The target is the N-acetylglucosamine-specific IIB component (Glc family) of the PTS system from Streptomycetaceae.

Target sequence: MASKAEKIVAGLGGIDNIEEVEGCITRLRTEVKDPSLIDEAALKAAGAHGVVKMGTAIQVVIGTDADPIAAEIEDMM

Starting minibinder: SEFRRLLKTKEGMRQILRGAISALREYLKEPKSEDGEAVAGILLSEAEIISAMIEASPDARAARQLADFTDFASRVIENT

Structure prediction before any mutation:
Amino acid sequence: MASKAEKIVAGLGGIDNIEEVEGCITRLRTEVKDPSLIDEAALKAAGAHGVVKMGTAIQVVIGTDADPIAAEIEDMM
Amino acid sequence: SEFRRLLKTKEGMRQILRGAISALREYLKEPKSEDGEAVAGILLSEAEIISAMIEASPDARAARQLADFTDFASRVIENT
């Protein structure tokens, strides 16, 4: 079964689409290559409370597990 | 800019954070969406953590966190 981090990566368009990720208390701050690959419904199904897209800067509000999830994603990179 | 000047002092950071909290509370009186309401509530909880960072160590790291928080809160209020 896919972990929460793996589901979030899929919603961000896959690991190769992610240039940067940082945990910010309750949010994942990400930089992506192609924002058209962002699947907001998949991100919400993975537990995101909201997704804010600003060009290639994508922030995913996931709650207090943001820092450990960011660390898991960094390990995939 | 006045924003960057305020980020250089503890009291300036307090002022910025108070403004962001006030804006989030105002938004929550009539949220534009359920997603916006949920995110704004989470950001108010995050503001408590940022306040503790400012009170304990009002340095460049706290300033960056506060700036990032303020920018994101503005985007939520404006777009959700």

The structures and binding effects described here, however plausible, are computed predictions and have not been measured.

Ile50, in the binder's third helix, rests against Ile25 in a target loop. What does Ile50 to Leu do to predicted binding?

Prediction: Nothing notable; binding holds steady. Leucine keeps no consistent contact with the target, which suggests that this particular touch on Ile25 contributes little. The starting design remains the running best.

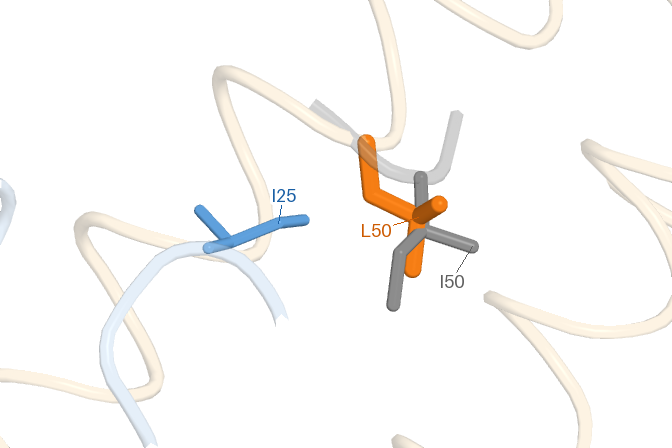
Ile50 to Leu beside target Ile25, with the old side chain in gray, the new one in orange and the target residue in blue. In every panel, a dashed line is a polar contact in that particular model; only those that persist from model to model count as bonds in the text.

Binder Leu43 grazes target Arg27, while Phe72, in the fourth helix, lies across the target's strand residues Arg27, Val52, Gln59 and Val61. Do Leu43 to Val and Phe72 to Gln together push modelled affinity up or down?

Prediction: Down, by a long way. The variant has no reliable bound structure. Losing a large aromatic ring from a partly hydrophobic surface is a plausible cause, but this trial cannot separate the substitutions. Neither is kept.

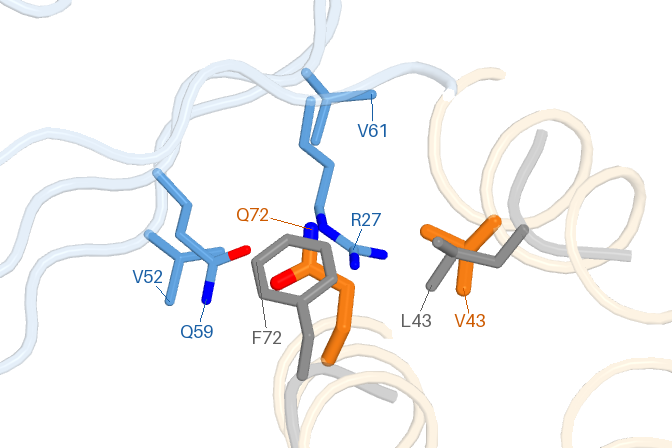
Leu43 to Val and Phe72 to Gln, with target Arg27, Val52, Gln59 and Val61.

Binder Ile49 also leans on target Ile25. Is the Ile49 to Arg variant expected to be a stronger binder than the running best?

Prediction: No, weaker. Arginine still meets Ile25, and binder Asp68 gains a salt bridge to target Arg27. Even so, a flexible, charged side chain is probably a poorer partner for the hydrophobic Ile25. Ile49 stays.

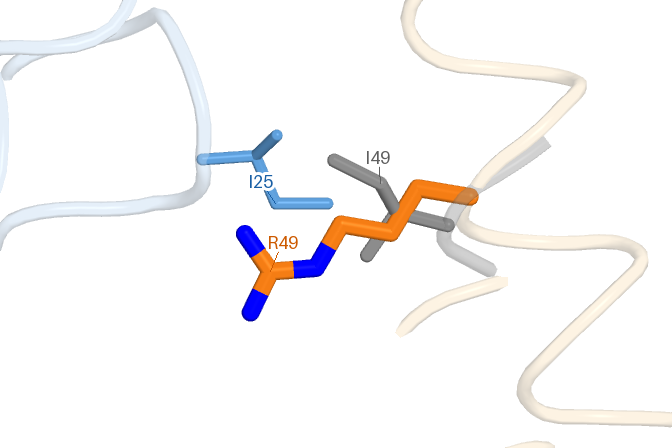
Ile49 to Arg next to target Ile25.

Ile42, in the binder's third helix, nestles against target Thr26, His49 and Val61. What's the computed binding verdict on Ile42 to Val?

Prediction: Favorable, with stronger binding. Valine keeps the same partners, while binder Val39 now reaches target Gly50 and binder Asp68 pairs with target Arg27. Trimming one carbon may let the binder seat more comfortably. This variant becomes the running best.

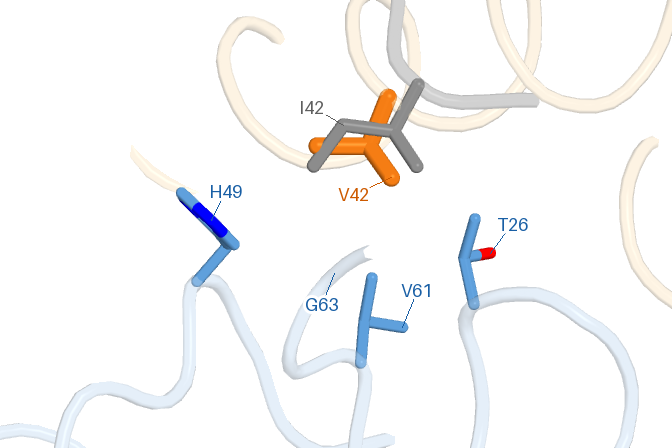
Ile42 to Val among target Thr26, His49, Val61 and Gly63.

The binder now presents Val42 to target Thr26, His49 and Val61. Does Val42 to Leu compromise predicted binding?

Prediction: Yes, severely. Leucine touches target His49 and Gly63 but lets go of Thr26 and Val61. Packing is also lost between binder Val39 and target Gly50, and between binder Glu46 and target Thr26. Leucine branches farther from the backbone than valine or isoleucine, a shape that seems to fit poorly here. Val42 is retained.

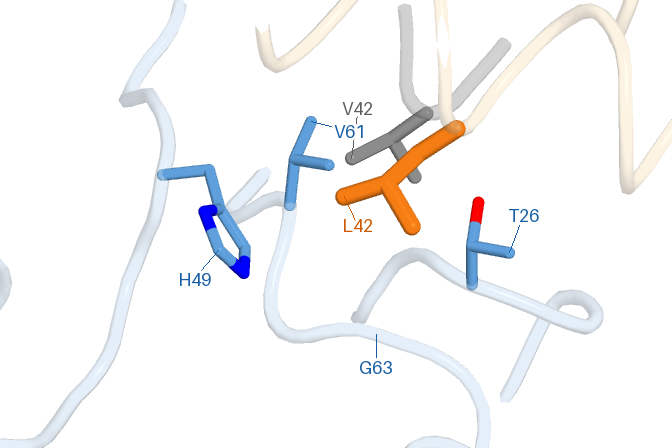
Val42 to Leu, with target Thr26, His49, Val61 and Gly63.

Binder Asp35 forms a salt bridge with Lys44 on a target helix, and Val42 sits against target Thr26, His49 and Val61. What does combining Asp35 to Ser with Val42 to Lys do to modelled binding?

Prediction: It weakens binding sharply. No convincing complex emerges. The pair removes a salt bridge and puts a long, charged side chain into an apparently snug site, so either or both could be responsible. Both are dropped.

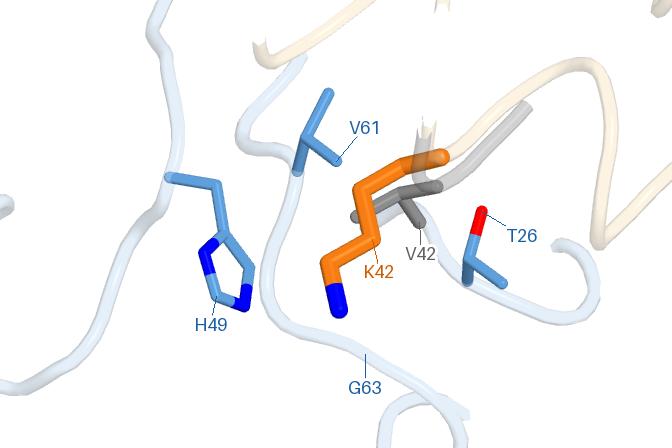
Val42 to Lys, with target Thr26, His49, Val61 and Gly63.

Asp68, in the binder's fourth helix, makes salt bridges with target Arg27 and Arg29 and also lies against Arg29. Does Asp68 to Glu move predicted affinity up or down?

Prediction: Down. Glutamate keeps only the salt bridge to Arg29. The charge is the same, so the extra length probably carries the acidic group beyond the spot where it can engage both arginines. The running best keeps Asp68.

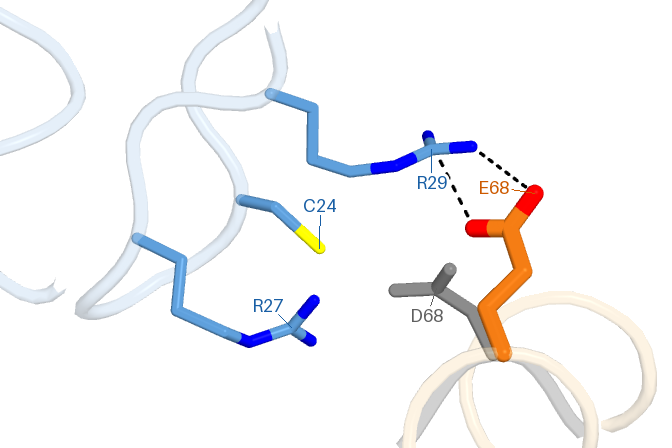
Asp68 to Glu near target Cys24, Arg27 and Arg29.

The ring of binder Phe72 covers target Arg27, Val52, Gln59 and Val61. Is the Phe72 to Lys variant predicted to bind more strongly than the running best?

Prediction: No, far more weakly. The binder cannot be placed on the target with any certainty. Lysine lacks a flat hydrophobic face and would bring positive charge close to Arg27, both likely liabilities. The substitution is discarded.

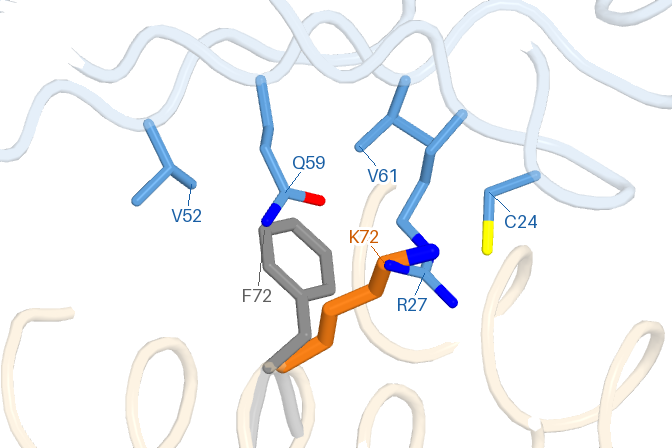
Phe72 to Lys, with the variant laid onto the earlier design's pose beside target Cys24, Arg27, Val52, Gln59 and Val61.

Glu46, in the binder's third helix, presses against target Ile25 and Thr26, hydrogen bonds to the side chain and backbone of Thr26, and forms a salt bridge with Arg27. What's the modelled verdict on Glu46 to Asp?

Prediction: Unfavorable, with weaker binding. Aspartate preserves the packing and the side-chain hydrogen bond, but loses the backbone hydrogen bond and the salt bridge. It appears too short to span the whole network, so Glu46 stays. Together with position 68, this suggests that an acid's reach matters along with its charge.

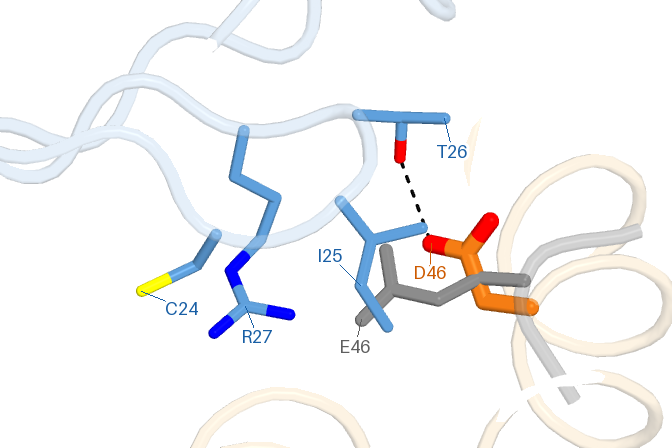
Glu46 to Asp alongside target Cys24, Ile25, Thr26 and Arg27.

Val39, in the binder's third helix, contacts the target's strands at His49, Gly50 and Val61. Is Val39 to Ile expected to compromise binding?

Prediction: No, it strengthens it. Isoleucine lies against Gly50 and Val61 and gives up His49. Its extra carbon may fill the space better, though the contacts alone do not explain the gain. Ile39 joins Val42 in the running best.

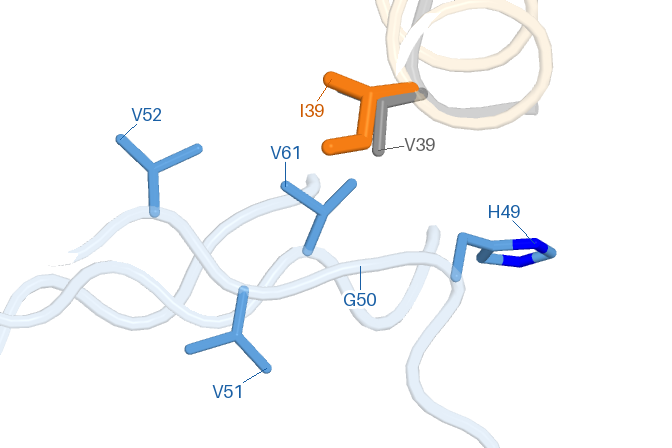
Val39 to Ile, with target His49, Gly50, Val51, Val52 and Val61.

Binder Asp35 is still paired with target Lys44. What does Asp35 to Lys do to computed binding?

Prediction: It weakens binding greatly. The salt bridge disappears and the binder shifts, leaving Lys35 against target Met54. Binder Ile39 loses target Gly50 and Val61, Val42 trades target Thr26 for Gly50, and Glu46 gains packing against target Arg27 and Val61. Turning an attraction into a repulsion plausibly pushes the helix out of place. Asp35 is kept.

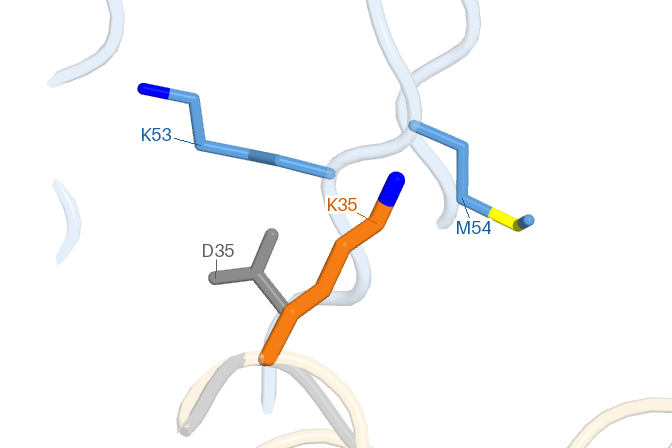
Asp35 to Lys near target Lys53 and Met54, with the old binder laid onto the new pose.

In the running best, Phe72 rests on target Arg27, Val52, Gln59 and Val61. Would you expect Phe72 to Arg to push modelled affinity up or down?

Prediction: Steeply down. No dependable binding arrangement is found. Arginine has a flat end group, but being charged, it is presumably ill suited to the target's valines and Arg27. The running best is unchanged.

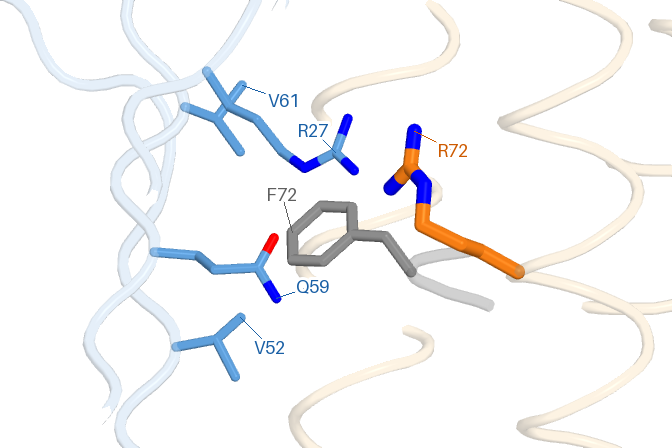
Phe72 to Arg, with target Arg27, Val52, Gln59 and Val61.

Binder Ile39 sits against target Gly50 and Val61. Is the Ile39 to Thr variant a stronger predicted binder than the running best?

Prediction: No, much weaker. The binder moves, and Thr39 lands on target Val52. Binder Val42 leaves target Thr26 and His49 and picks up Gly50 and Val52, Glu46 gains packing against target Arg27, and Asp35 loses its bridge to target Lys44. Threonine is about the size of the valine that holds this position in earlier trials, so its polar hydroxyl is the likely problem. Ile39 stays.

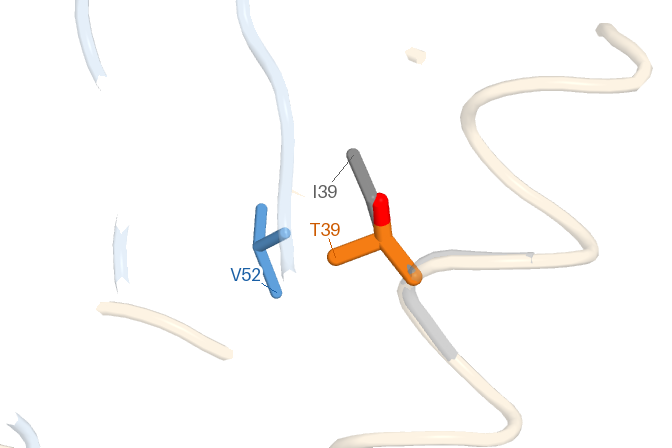
Ile39 to Thr beside target Val52, with the old binder laid onto the new pose.

Arg75, in the binder's fourth helix, only brushes Met54 on a target strand. What's the predicted binding verdict on Arg75 to His?

Prediction: Favorable, with tighter binding. Histidine settles against Met54. A compact ring probably offers methionine a better surface than a long, mobile arginine does. His75 is carried forward with Ile39 and Val42.

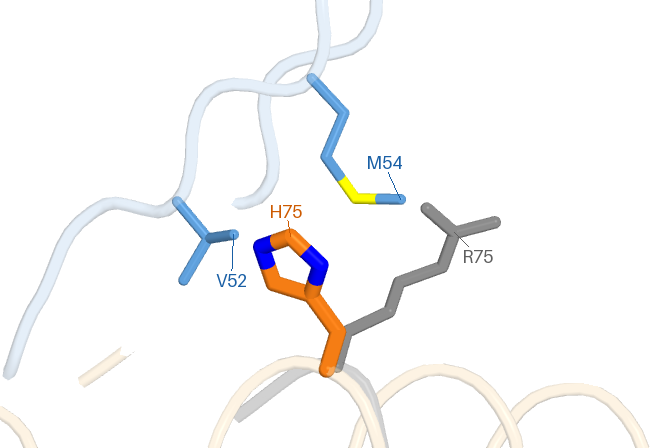
Arg75 to His near target Val52 and Met54.

Arg18, in the binder's second helix, has no lasting contact with the target. Does Arg18 to Glu compromise modelled binding?

Prediction: No, binding is intact and about the same. Glutamate does not engage the target either, which likely explains why even a charge reversal matters so little. With no gain, the running best keeps Arg18.

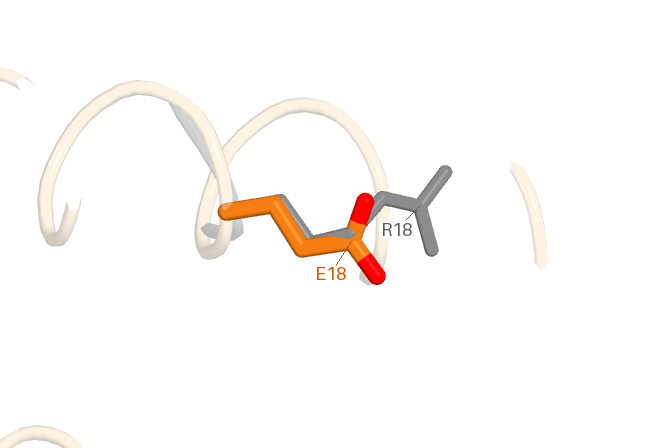
Arg18 to Glu, with no target residue close enough to be drawn.

Binder Phe72 continues to span target Arg27, Val52, Gln59 and Val61. What does Phe72 to Gln, on its own this time, do to predicted binding?

Prediction: It weakens binding drastically. The variant has no trustworthy placement on the target. Neutral glutamine joins lysine and arginine in faring badly, so the common cause seems to be loss of the hydrophobic ring, more than added charge. Phe72 remains.

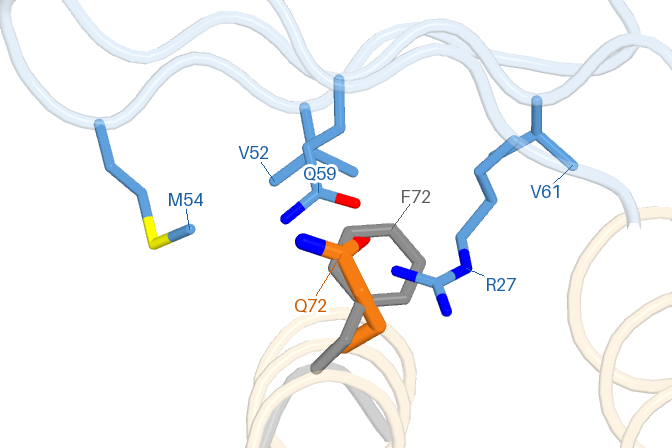
Phe72 to Gln, with target Arg27, Val52, Met54, Gln59 and Val61.

Ala38, in the binder's third helix, makes glancing contact with target His49. Is the Ala38 to Val variant computed to bind more strongly than the running best?

Prediction: No, more weakly. Valine makes fuller contact with His49, and binder His75 also reaches target Val52, so the contacts do not account for the loss. Crowding by the branched side chain is one possibility. Ala38 is retained.

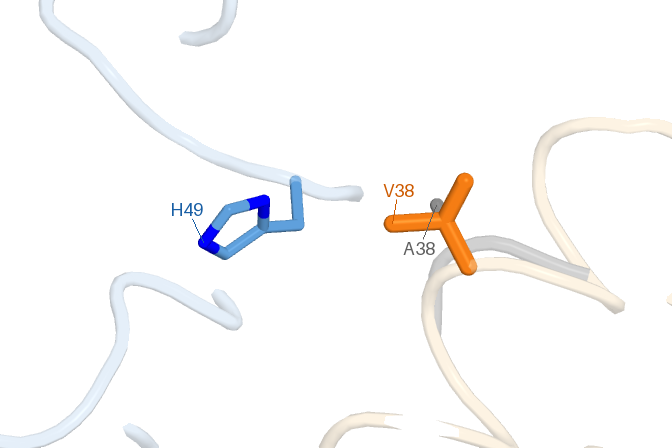
Ala38 to Val beside target His49.

Ser45, in the binder's third helix, has no regular partner on the target, while Gln65, in the fourth, lies against target Ile25. What's the modelled verdict on Ser45 to Ile together with Gln65 to Lys?

Prediction: Favorable, with stronger binding. Ile45 just reaches target Thr64, and Lys65 leaves Ile25 to skim target Gly23 and Cys24. Such light contacts do not readily explain the improvement, and neither substitution can be credited alone. Both enter the running best.

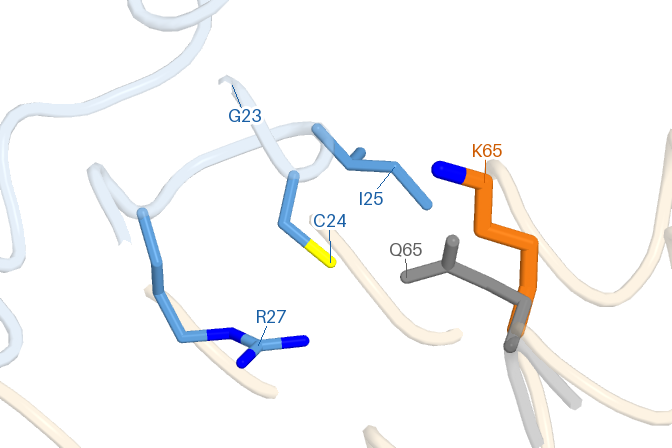
Gln65 to Lys near target Gly23, Cys24, Ile25 and Arg27.

The best design overall combines Val39 to Ile, Ile42 to Val, Ser45 to Ile, Gln65 to Lys and Arg75 to His. Its interface is modelled with confidence, and it is predicted to bind far better than the start.

Final sequence: SEFRRLLKTKEGMRQILRGAISALREYLKEPKSEDGEAIAGVLLIEAEIISAMIEASPDARAARKLADFTDFASHVIENT

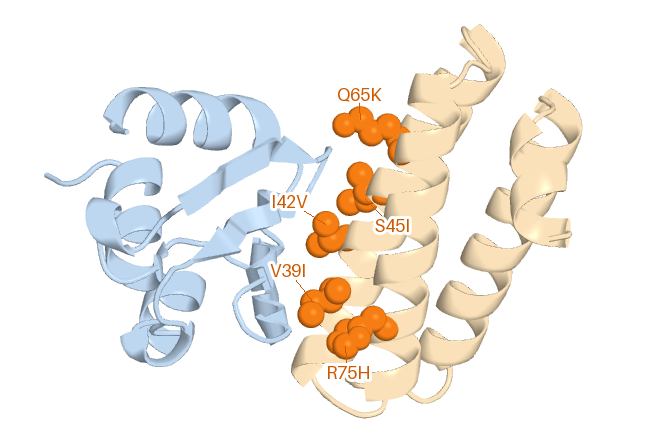
The whole final complex, with the target in pale blue, the binder in pale orange and the side chains that differ from the start as orange spheres.

Against this target, the predictions favor closely fitted hydrophobic side chains on the binder's third and fourth helices. Phenylalanine at 72 covers the target's strands around Val52 and Val61. Isoleucine is preferred at 39, against target Gly50 and Val61, and the smaller valine at 42, against target Thr26, His49 and Val61. Histidine at 75 suits target Met54, and isoleucine at 49 suits target Ile25. Binder Ile45 and Lys65 are supported only as a pair, while positions 18 and 50 tolerate the substitutions tried.

Around that core, the predictions favor acids placed to meet the target's positive charges: Asp35 for target Lys44, the longer Glu46 for target Thr26 and Arg27, and the shorter Asp68 for target Arg27 and Arg29. They argue against polar or charged replacements at binder positions 39, 49 and 72, a positive charge at 35, extra bulk at 38 or 42, and exchanging aspartate and glutamate at 46 or 68.